# A nanobody against a PadR family regulator

A protein surface that mixes greasy groups with positive charges poses a double problem: a binder has to cover the former without stranding the latter away from water or a countercharge. Such a site lies on the target studied here, a DNA-binding PadR family transcriptional regulator from Actinomycetes. All structures and binding effects below were computed, not observed.

Target: MSRTSALAHGELTDAALHVMLALTRPRHGYAVMQFLTERSDGRLTLGPASLYTTLKKLRDAGFIEELDGDDARRVHRLTPRGRGVLMSDIDRRRRLLAMADQIMETT

Starting nanobody: EVQLVESGGGLVQAGGSLGLSCSASGLPSIILDSGWYRQAPGKQREFVARIDLDGDTKYADTVKGRFTISRDNAKNTVYLQMNSLKPEDTAVYYCSSRFEDFRDYWGQGTLVTVSS

Computed backbone of the complex, before any changes:
Amino acid sequence: MSRTSALAHGELTDAALHVMLALTRPRHGYAVMQFLTERSDGRLTLGPASLYTTLKKLRDAGFIEELDGDDARRVHRLTPRGRGVLMSDIDRRRRLLAMADQIMETT
Amino acid sequence: EVQLVESGGGLVQAGGSLGLSCSASGLPSIILDSGWYRQAPGKQREFVARIDLDGDTKYADTVKGRFTISRDNAKNTVYLQMNSLKPEDTAVYYCSSRFEDFRDYWGQGTLVTVSS
Repeated sequence: MSRTSALAHGELTDAALHVMLALTRPRHGYAVMQFLTERSDGRLTLGPASLYTTLKKLRDAGFIEELDGDDARRVHRLTPRGRGVLMSDIDRRRRLLAMADQIMETT
Repeated sequence: EVQLVESGGGLVQAGGSLGLSCSASGLPSIILDSGWYRQAPGKQREFVARIDLDGDTKYADTVKGRFTISRDNAKNTVYLQMNSLKPEDTAVYYCSSRFEDFRDYWGQGTLVTVSS
């Protein structure tokens, strides 16, 4: 199953999750890269082409929208649908981690 | 610094064709997307066509079927083929490209005049 198909079913790739977390507040693309680098202490870096492609996929899925930005920059933000998908994916990952913790305790 | 230079503008008769190009120079950089806009005297600049990193295109309704945008990433060049030109296509045409810094850069413009 392709990443596009999984995104349509509400399962976020790691890249999509990180980008959507950065867009819980409106940001232009360069600010998203800066946010992710800072929040991960440099352990997560997303190149410009990868970020561009991820933003396009999220926009096409209706999870984010572009706004006219000031100056020469386009600003992105989560749609209400995108915010719901983000919260659902976080919850799914929490449940997975809880299950993994239980399994590792019994082994 | 990134510099965009349009070329190919000129005078053409209605029904004719004209090819524009937009070359990028400066820092080594990937073009994320590019587009063409135009501005007629006394009017606001309007969208004409855009092409993204994946090659997907979008056109203004007024030019669909007549104009074709394309890109050559090896040459950092974006093209606009304009066919079936009309007097209302007369304008200064600007290219705009977004690079790795996610900023939009603009060229100086090239004049296209379509005579009836």

Residues are numbered sequentially along each chain, not by an antibody scheme. On the target, helices presented M33, P48, Y52 and K56, and a loop supplied A72, R73 and R74. Each trial mutated the parent, the best design up to that point.

## 1. D33E

For D33E, the model expected binding to hold. In CDR1, aspartate had packed against and hydrogen-bonded to target Y52 while forming a salt bridge with target R74. Glutamate did the same, suggesting room for a longer acid. The parent was kept.

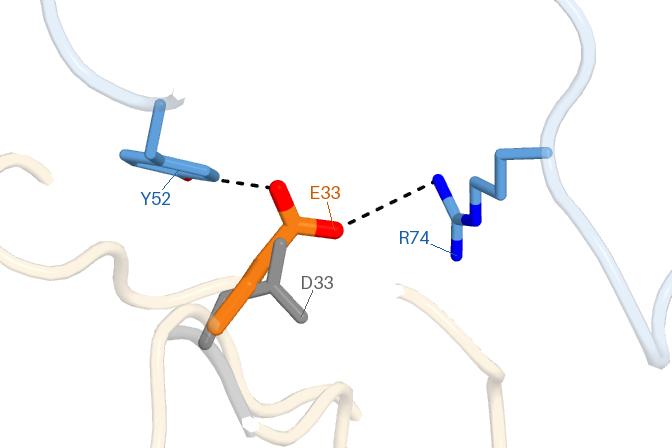
D33E beside target Y52 and R74, with the old side chain in gray, the new in orange and target residues in blue. Here and below, any dashes link polar atoms that lie close in one sampled model; a bond that most other predictions lack is treated as absent in the text.

## 2. D52A/R98W/D104L

With D52A/R98W/D104L, predicted binding turned sharply downward, and the parent stayed. Binder D52 (CDR2) and D104 (CDR3) had formed salt bridges with target K56 and R74, respectively, while binder R98 (CDR3) lay against R74. The variant could not be placed reliably. Lost charge pairing or tryptophan's bulk may have been responsible.

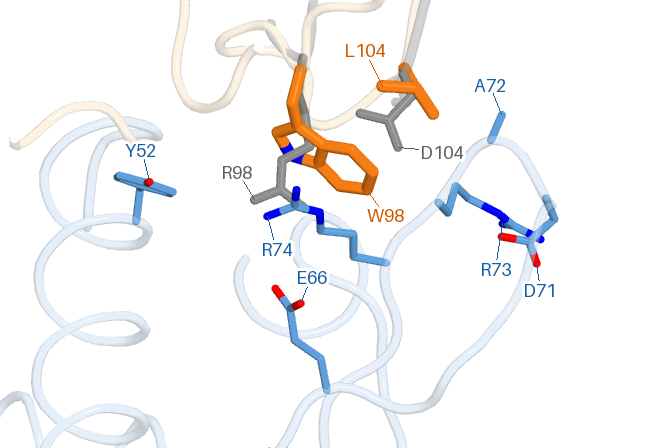
R98W and D104L near target Y52, A72, R73 and R74.

## 3. D52S/D101Y/F102V

After D52S/D101Y/F102V, the modelled grip was far looser than the parent's, and the variant was dropped. In CDR3, F102 had nestled among target G29, M33, P48, L51 and Y52, while D101 only grazed target Y30. No dependable pose emerged. Valine offers less surface than phenylalanine, and serine cannot form a salt bridge with target K56, but the effects were inseparable.

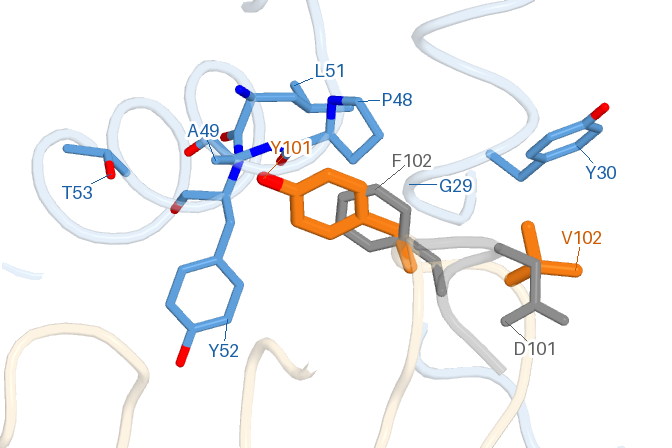
F102V and D101Y overlaid on the parent's pose, near target Y30, P48, L51 and Y52.

## 4. E100I

E100I was predicted to make binding poorer and was not kept. Both side chains at this CDR3 position rested on target P48, so the contacts did not explain the decline. Glutamate may have benefited from the site's overall positive charge.

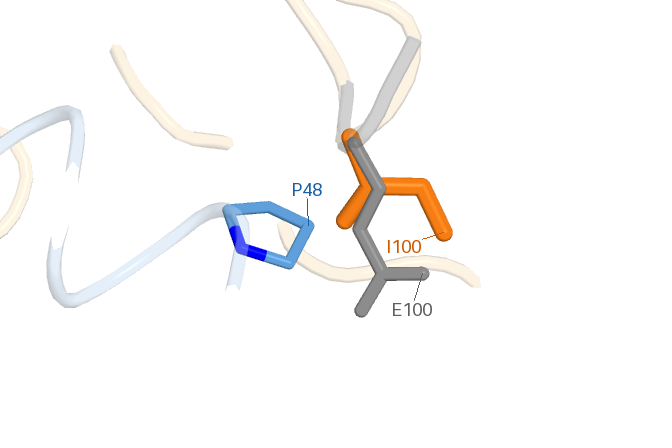
E100I beside target P48.

## 5. D33Y/F102S/D104M

The change D33Y/F102S/D104M greatly loosened the computed hold, so the parent remained. It removed the acids that paired with target R74 and offered a small polar serine to the nonpolar patch around target M33 and L51. Either loss could help explain why the binding mode became uncertain.

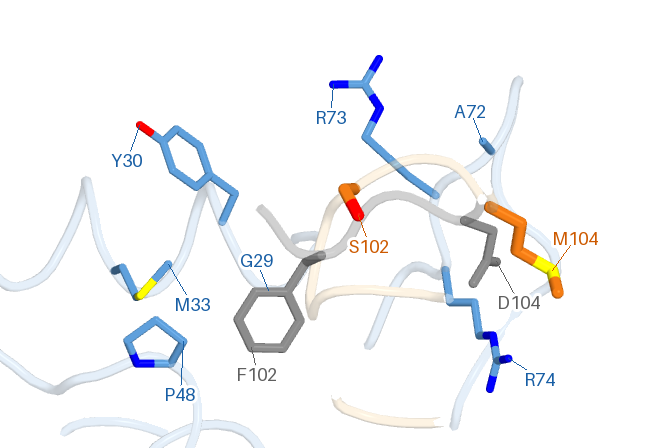
F102S and D104M overlaid on the parent's pose, near target M33, P48, A72 and R74.

## 6. F102G

For F102G, the model expected binding to fall steeply, and the mutation was discarded. Glycine left no side chain to cover target M33, P48, L51 and Y52, and no credible pose was found. This single change suggested that the ring was an anchor, although glycine may also have made CDR3 floppier.

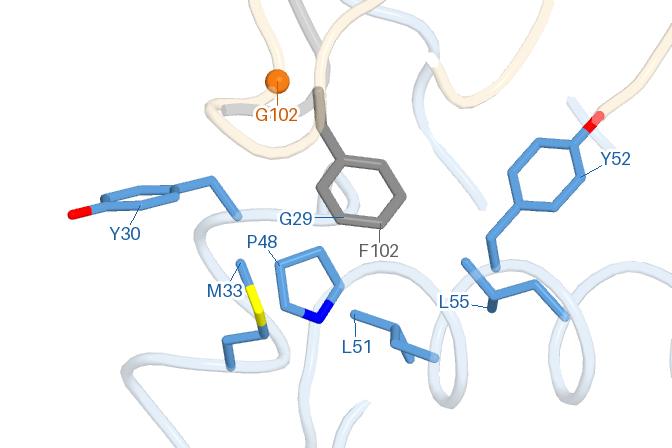
F102G overlaid on the parent's pose, near target M33, P48, L51 and Y52.

## 7. D101I

D101I sent predicted binding far downward and was rejected. The aspartate had merely brushed target Y30, yet the variant had no trustworthy pose. So slight a contact cannot account for this; perhaps the aspartate helped shape the loop carrying binder F102.

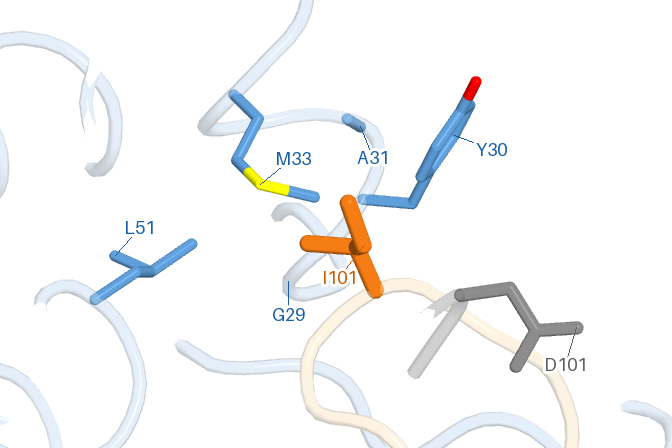
D101I overlaid on the parent's pose, near target G29, Y30 and M33.

## 8. D52Y

After D52Y, the modelled binder held about as tightly as the parent, which was retained. The aspartate had touched target Y52 and paired with target K56; the tyrosine only packed on K56. Binder D54 and D56 also settled against that lysine, though D56 came near the like-charged target D60. The added packing may have offset the lost salt bridge.

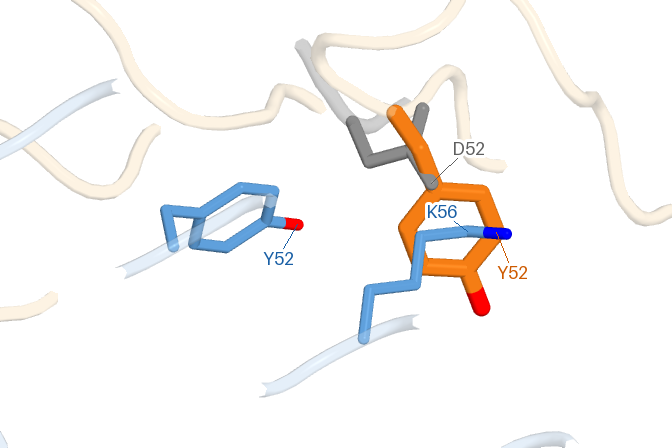
Binder mutation D52Y beside target Y52 and K56.

## 9. L32I/R103G/D104N

With L32I/R103G/D104N, binding was expected to be much poorer, and the parent stood. Binder L32 (CDR1) had covered target P48 and Y52, and binder R103 (CDR3) had leaned on target R73. Binder D104 had joined a backbone hydrogen bond to target A72 with its salt bridge to R74, which asparagine cannot reproduce. The pose became unreliable, with no single cause identifiable.

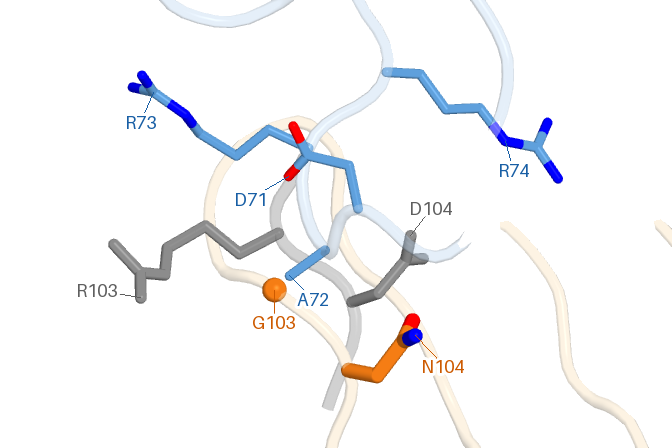
D104N and R103G near target D71, A72, R73 and R74.

## 10. F102M

F102M loosened the predicted hold and was set aside. Methionine still reached target G29, M33, P48 and L51, but lost Y52 and gained packing and a backbone hydrogen bond with Y30. The pose shifted: binder R103 moved from target R73 to Y30, and binder L53 exchanged its contact with target A49 for a hydrogen bond to Y52. A flexible chain apparently substituted imperfectly for a flat ring.

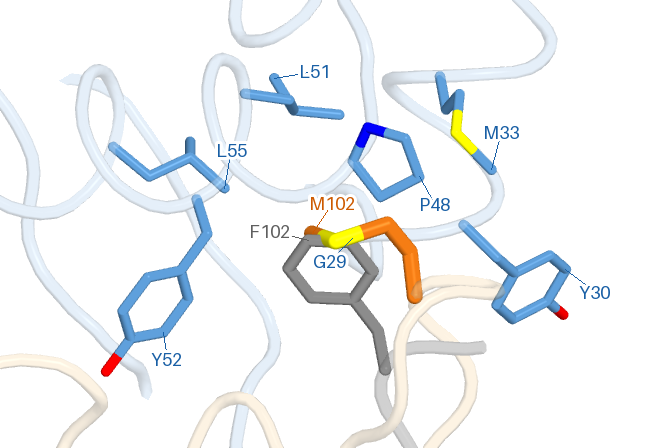
F102M among target Y30, M33, P48, L51 and Y52.

## 11. R98L

For R98L, the model expected binding to rise. Arginine had pressed its positive charge close to target R74. Leucine kept the packing on R74 and added packing on target Y52, so it probably relieved repulsion while burying more nonpolar surface. This variant became the parent.

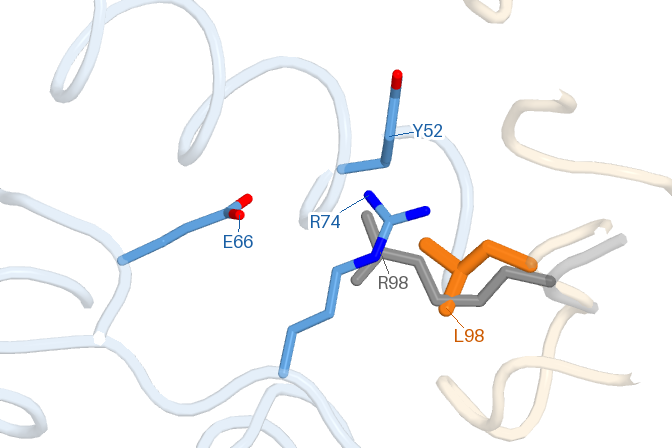
R98L near target Y52, E66 and R74.

## 12. D54N/F102L/D104R

With D54N/F102L/D104R, the computed trend was steeply downward, and the R98L parent remained. Binder D54 (CDR2) lost the charge that paired with target K56, position 102 lost its ring, and the acid facing target R74 became a like-charged arginine. Any of these might have contributed to the unresolved pose.

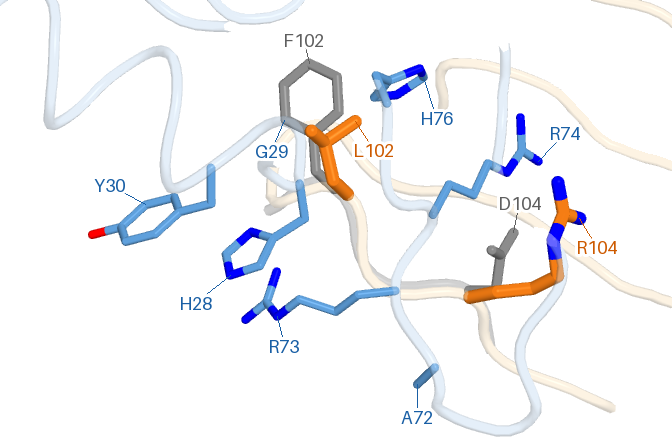
F102L and D104R overlaid on the parent's pose, near target Y30, R73 and R74.

## 13. L32Q/D52F/F102I

After L32Q/D52F/F102I, the binder was predicted to hold far more loosely, and the variant was abandoned. Binder L32, D52 and F102 had all touched target Y52, so that ring's surroundings changed from several sides at once. This may explain the lack of a convincing placement.

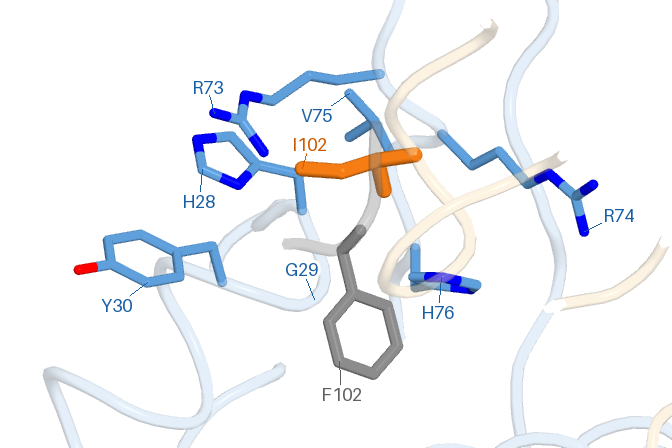
F102I overlaid on the parent's pose, near target G29, Y30, R73 and R74.

## 14. L53I/F102L/R103G

L53I/F102L/R103G was judged likely to bind much more poorly and went no further. Binder L53 (CDR2) had rested on target A49 and Y52, and binder R103 on target R73. The model could not settle on a pose. Losing the F102 ring was a plausible cause, given trials 6 and 10, but was not isolated here.

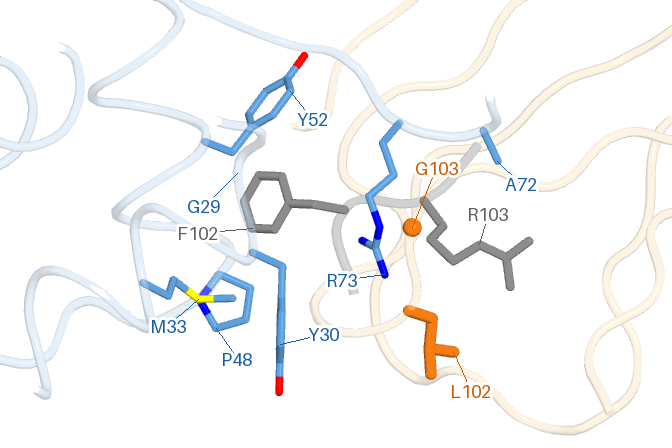
F102L and R103G overlaid on the parent's pose, near target M33, P48, Y52 and R73.

## 15. D54Y

The change D54Y made the modelled hold far looser, and the parent was kept. Tyrosine traded the salt bridge with target K56 for packing on that lysine and a hydrogen bond to target T53. Bulk combined with lost charge may have been costly, but these contacts hardly explain so large a drop.

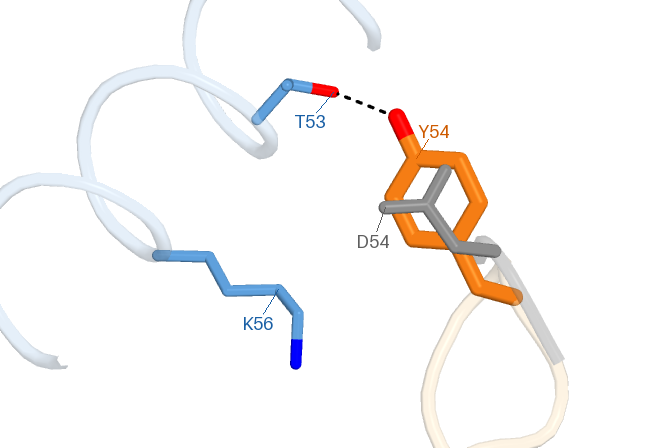
D54Y beside target T53 and K56.

## 16. R50K/D56N/R103Q

For R50K/D56N/R103Q, the model expected little change in binding, so the parent stayed. In CDR2, K50 no longer approached target R74, and N56 let go of target K56, as did the unmutated binder D54. Binder Q103 packed on target R73 without the former charge conflict. Reduced repulsion may have balanced the lost salt bridges.

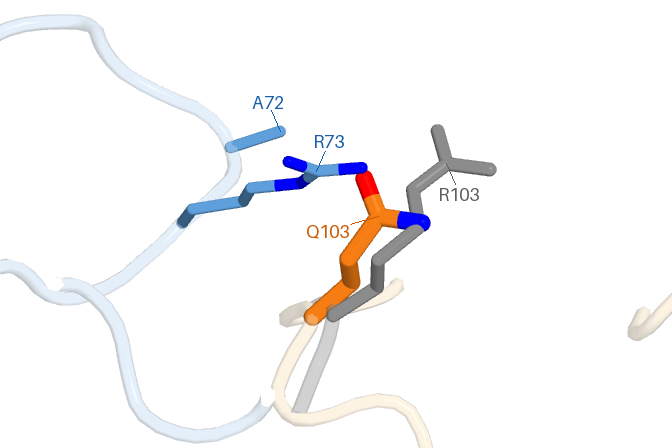
R103Q beside target A72 and R73.

## 17. D33E/L53I/K58E

D33E/L53I/K58E moved predicted binding upward and was adopted. Binder E33 preserved its contacts with target Y52 and R74, while binder I53 kept Y52 but released A49. Binder D52 and D54 gained hydrogen bonds to target Y52 and T53, respectively. Position 58 in CDR2 made no lasting contact, though its charge reversal may have suited the basic site. D33E alone had been neutral on the earlier parent, and no mutation could be credited individually.

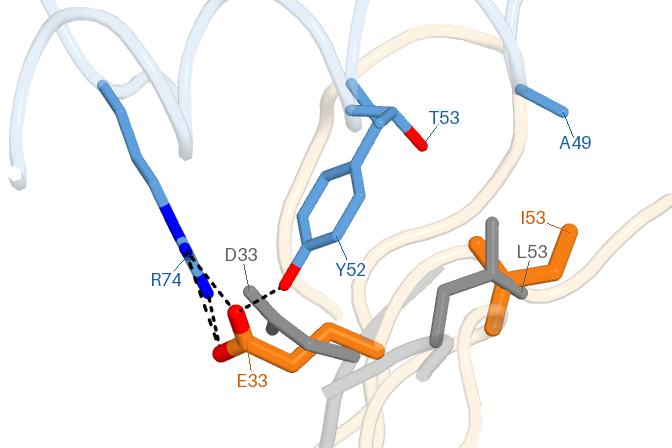
D33E and L53I near target A49, Y52, T53 and R74.

## The final design and its site

The best design carried D33E/L53I/K58E/R98L. It had a confidently modelled interface and was predicted to bind far better than the starting nanobody.

Final nanobody: EVQLVESGGGLVQAGGSLGLSCSASGLPSIILESGWYRQAPGKQREFVARIDIDGDTEYADTVKGRFTISRDNAKNTVYLQMNSLKPEDTAVYYCSSLFEDFRDYWGQGTLVTVSS

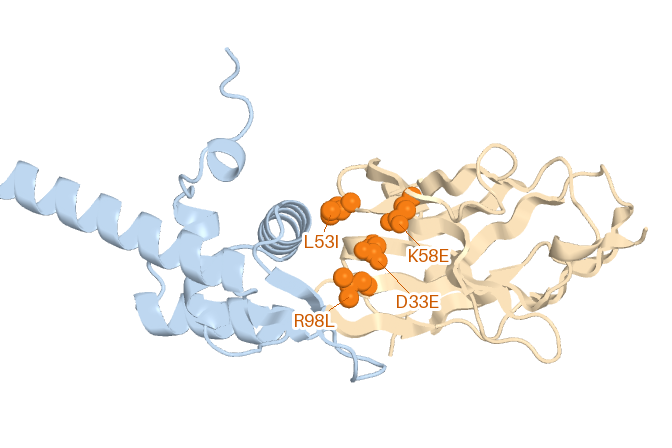
The final complex, with the target pale blue, the binder pale orange and side chains that differ from the start shown as orange spheres.

The predictions favored a nonpolar centre bordered by acids. Phenylalanine at binder position 102 covered target M33, P48, L51 and Y52, and every variant replacing it fared worse. Aliphatic residues at binder positions 32, 53 and 98 surrounded target Y52, with leucine preferred over arginine at 98, next to target R74.

At the border, binder position 33 accepted either acid and joined D104 in pairing with target R74, although D104 was never tested alone. Binder D52, D54 and D56 faced target K56; some of their salt bridges could be traded away, and tyrosine was tolerated at 52. The predictions argued against tyrosine at 54, isoleucine in place of the acids at 100 or 101, and giving up the ring at 102.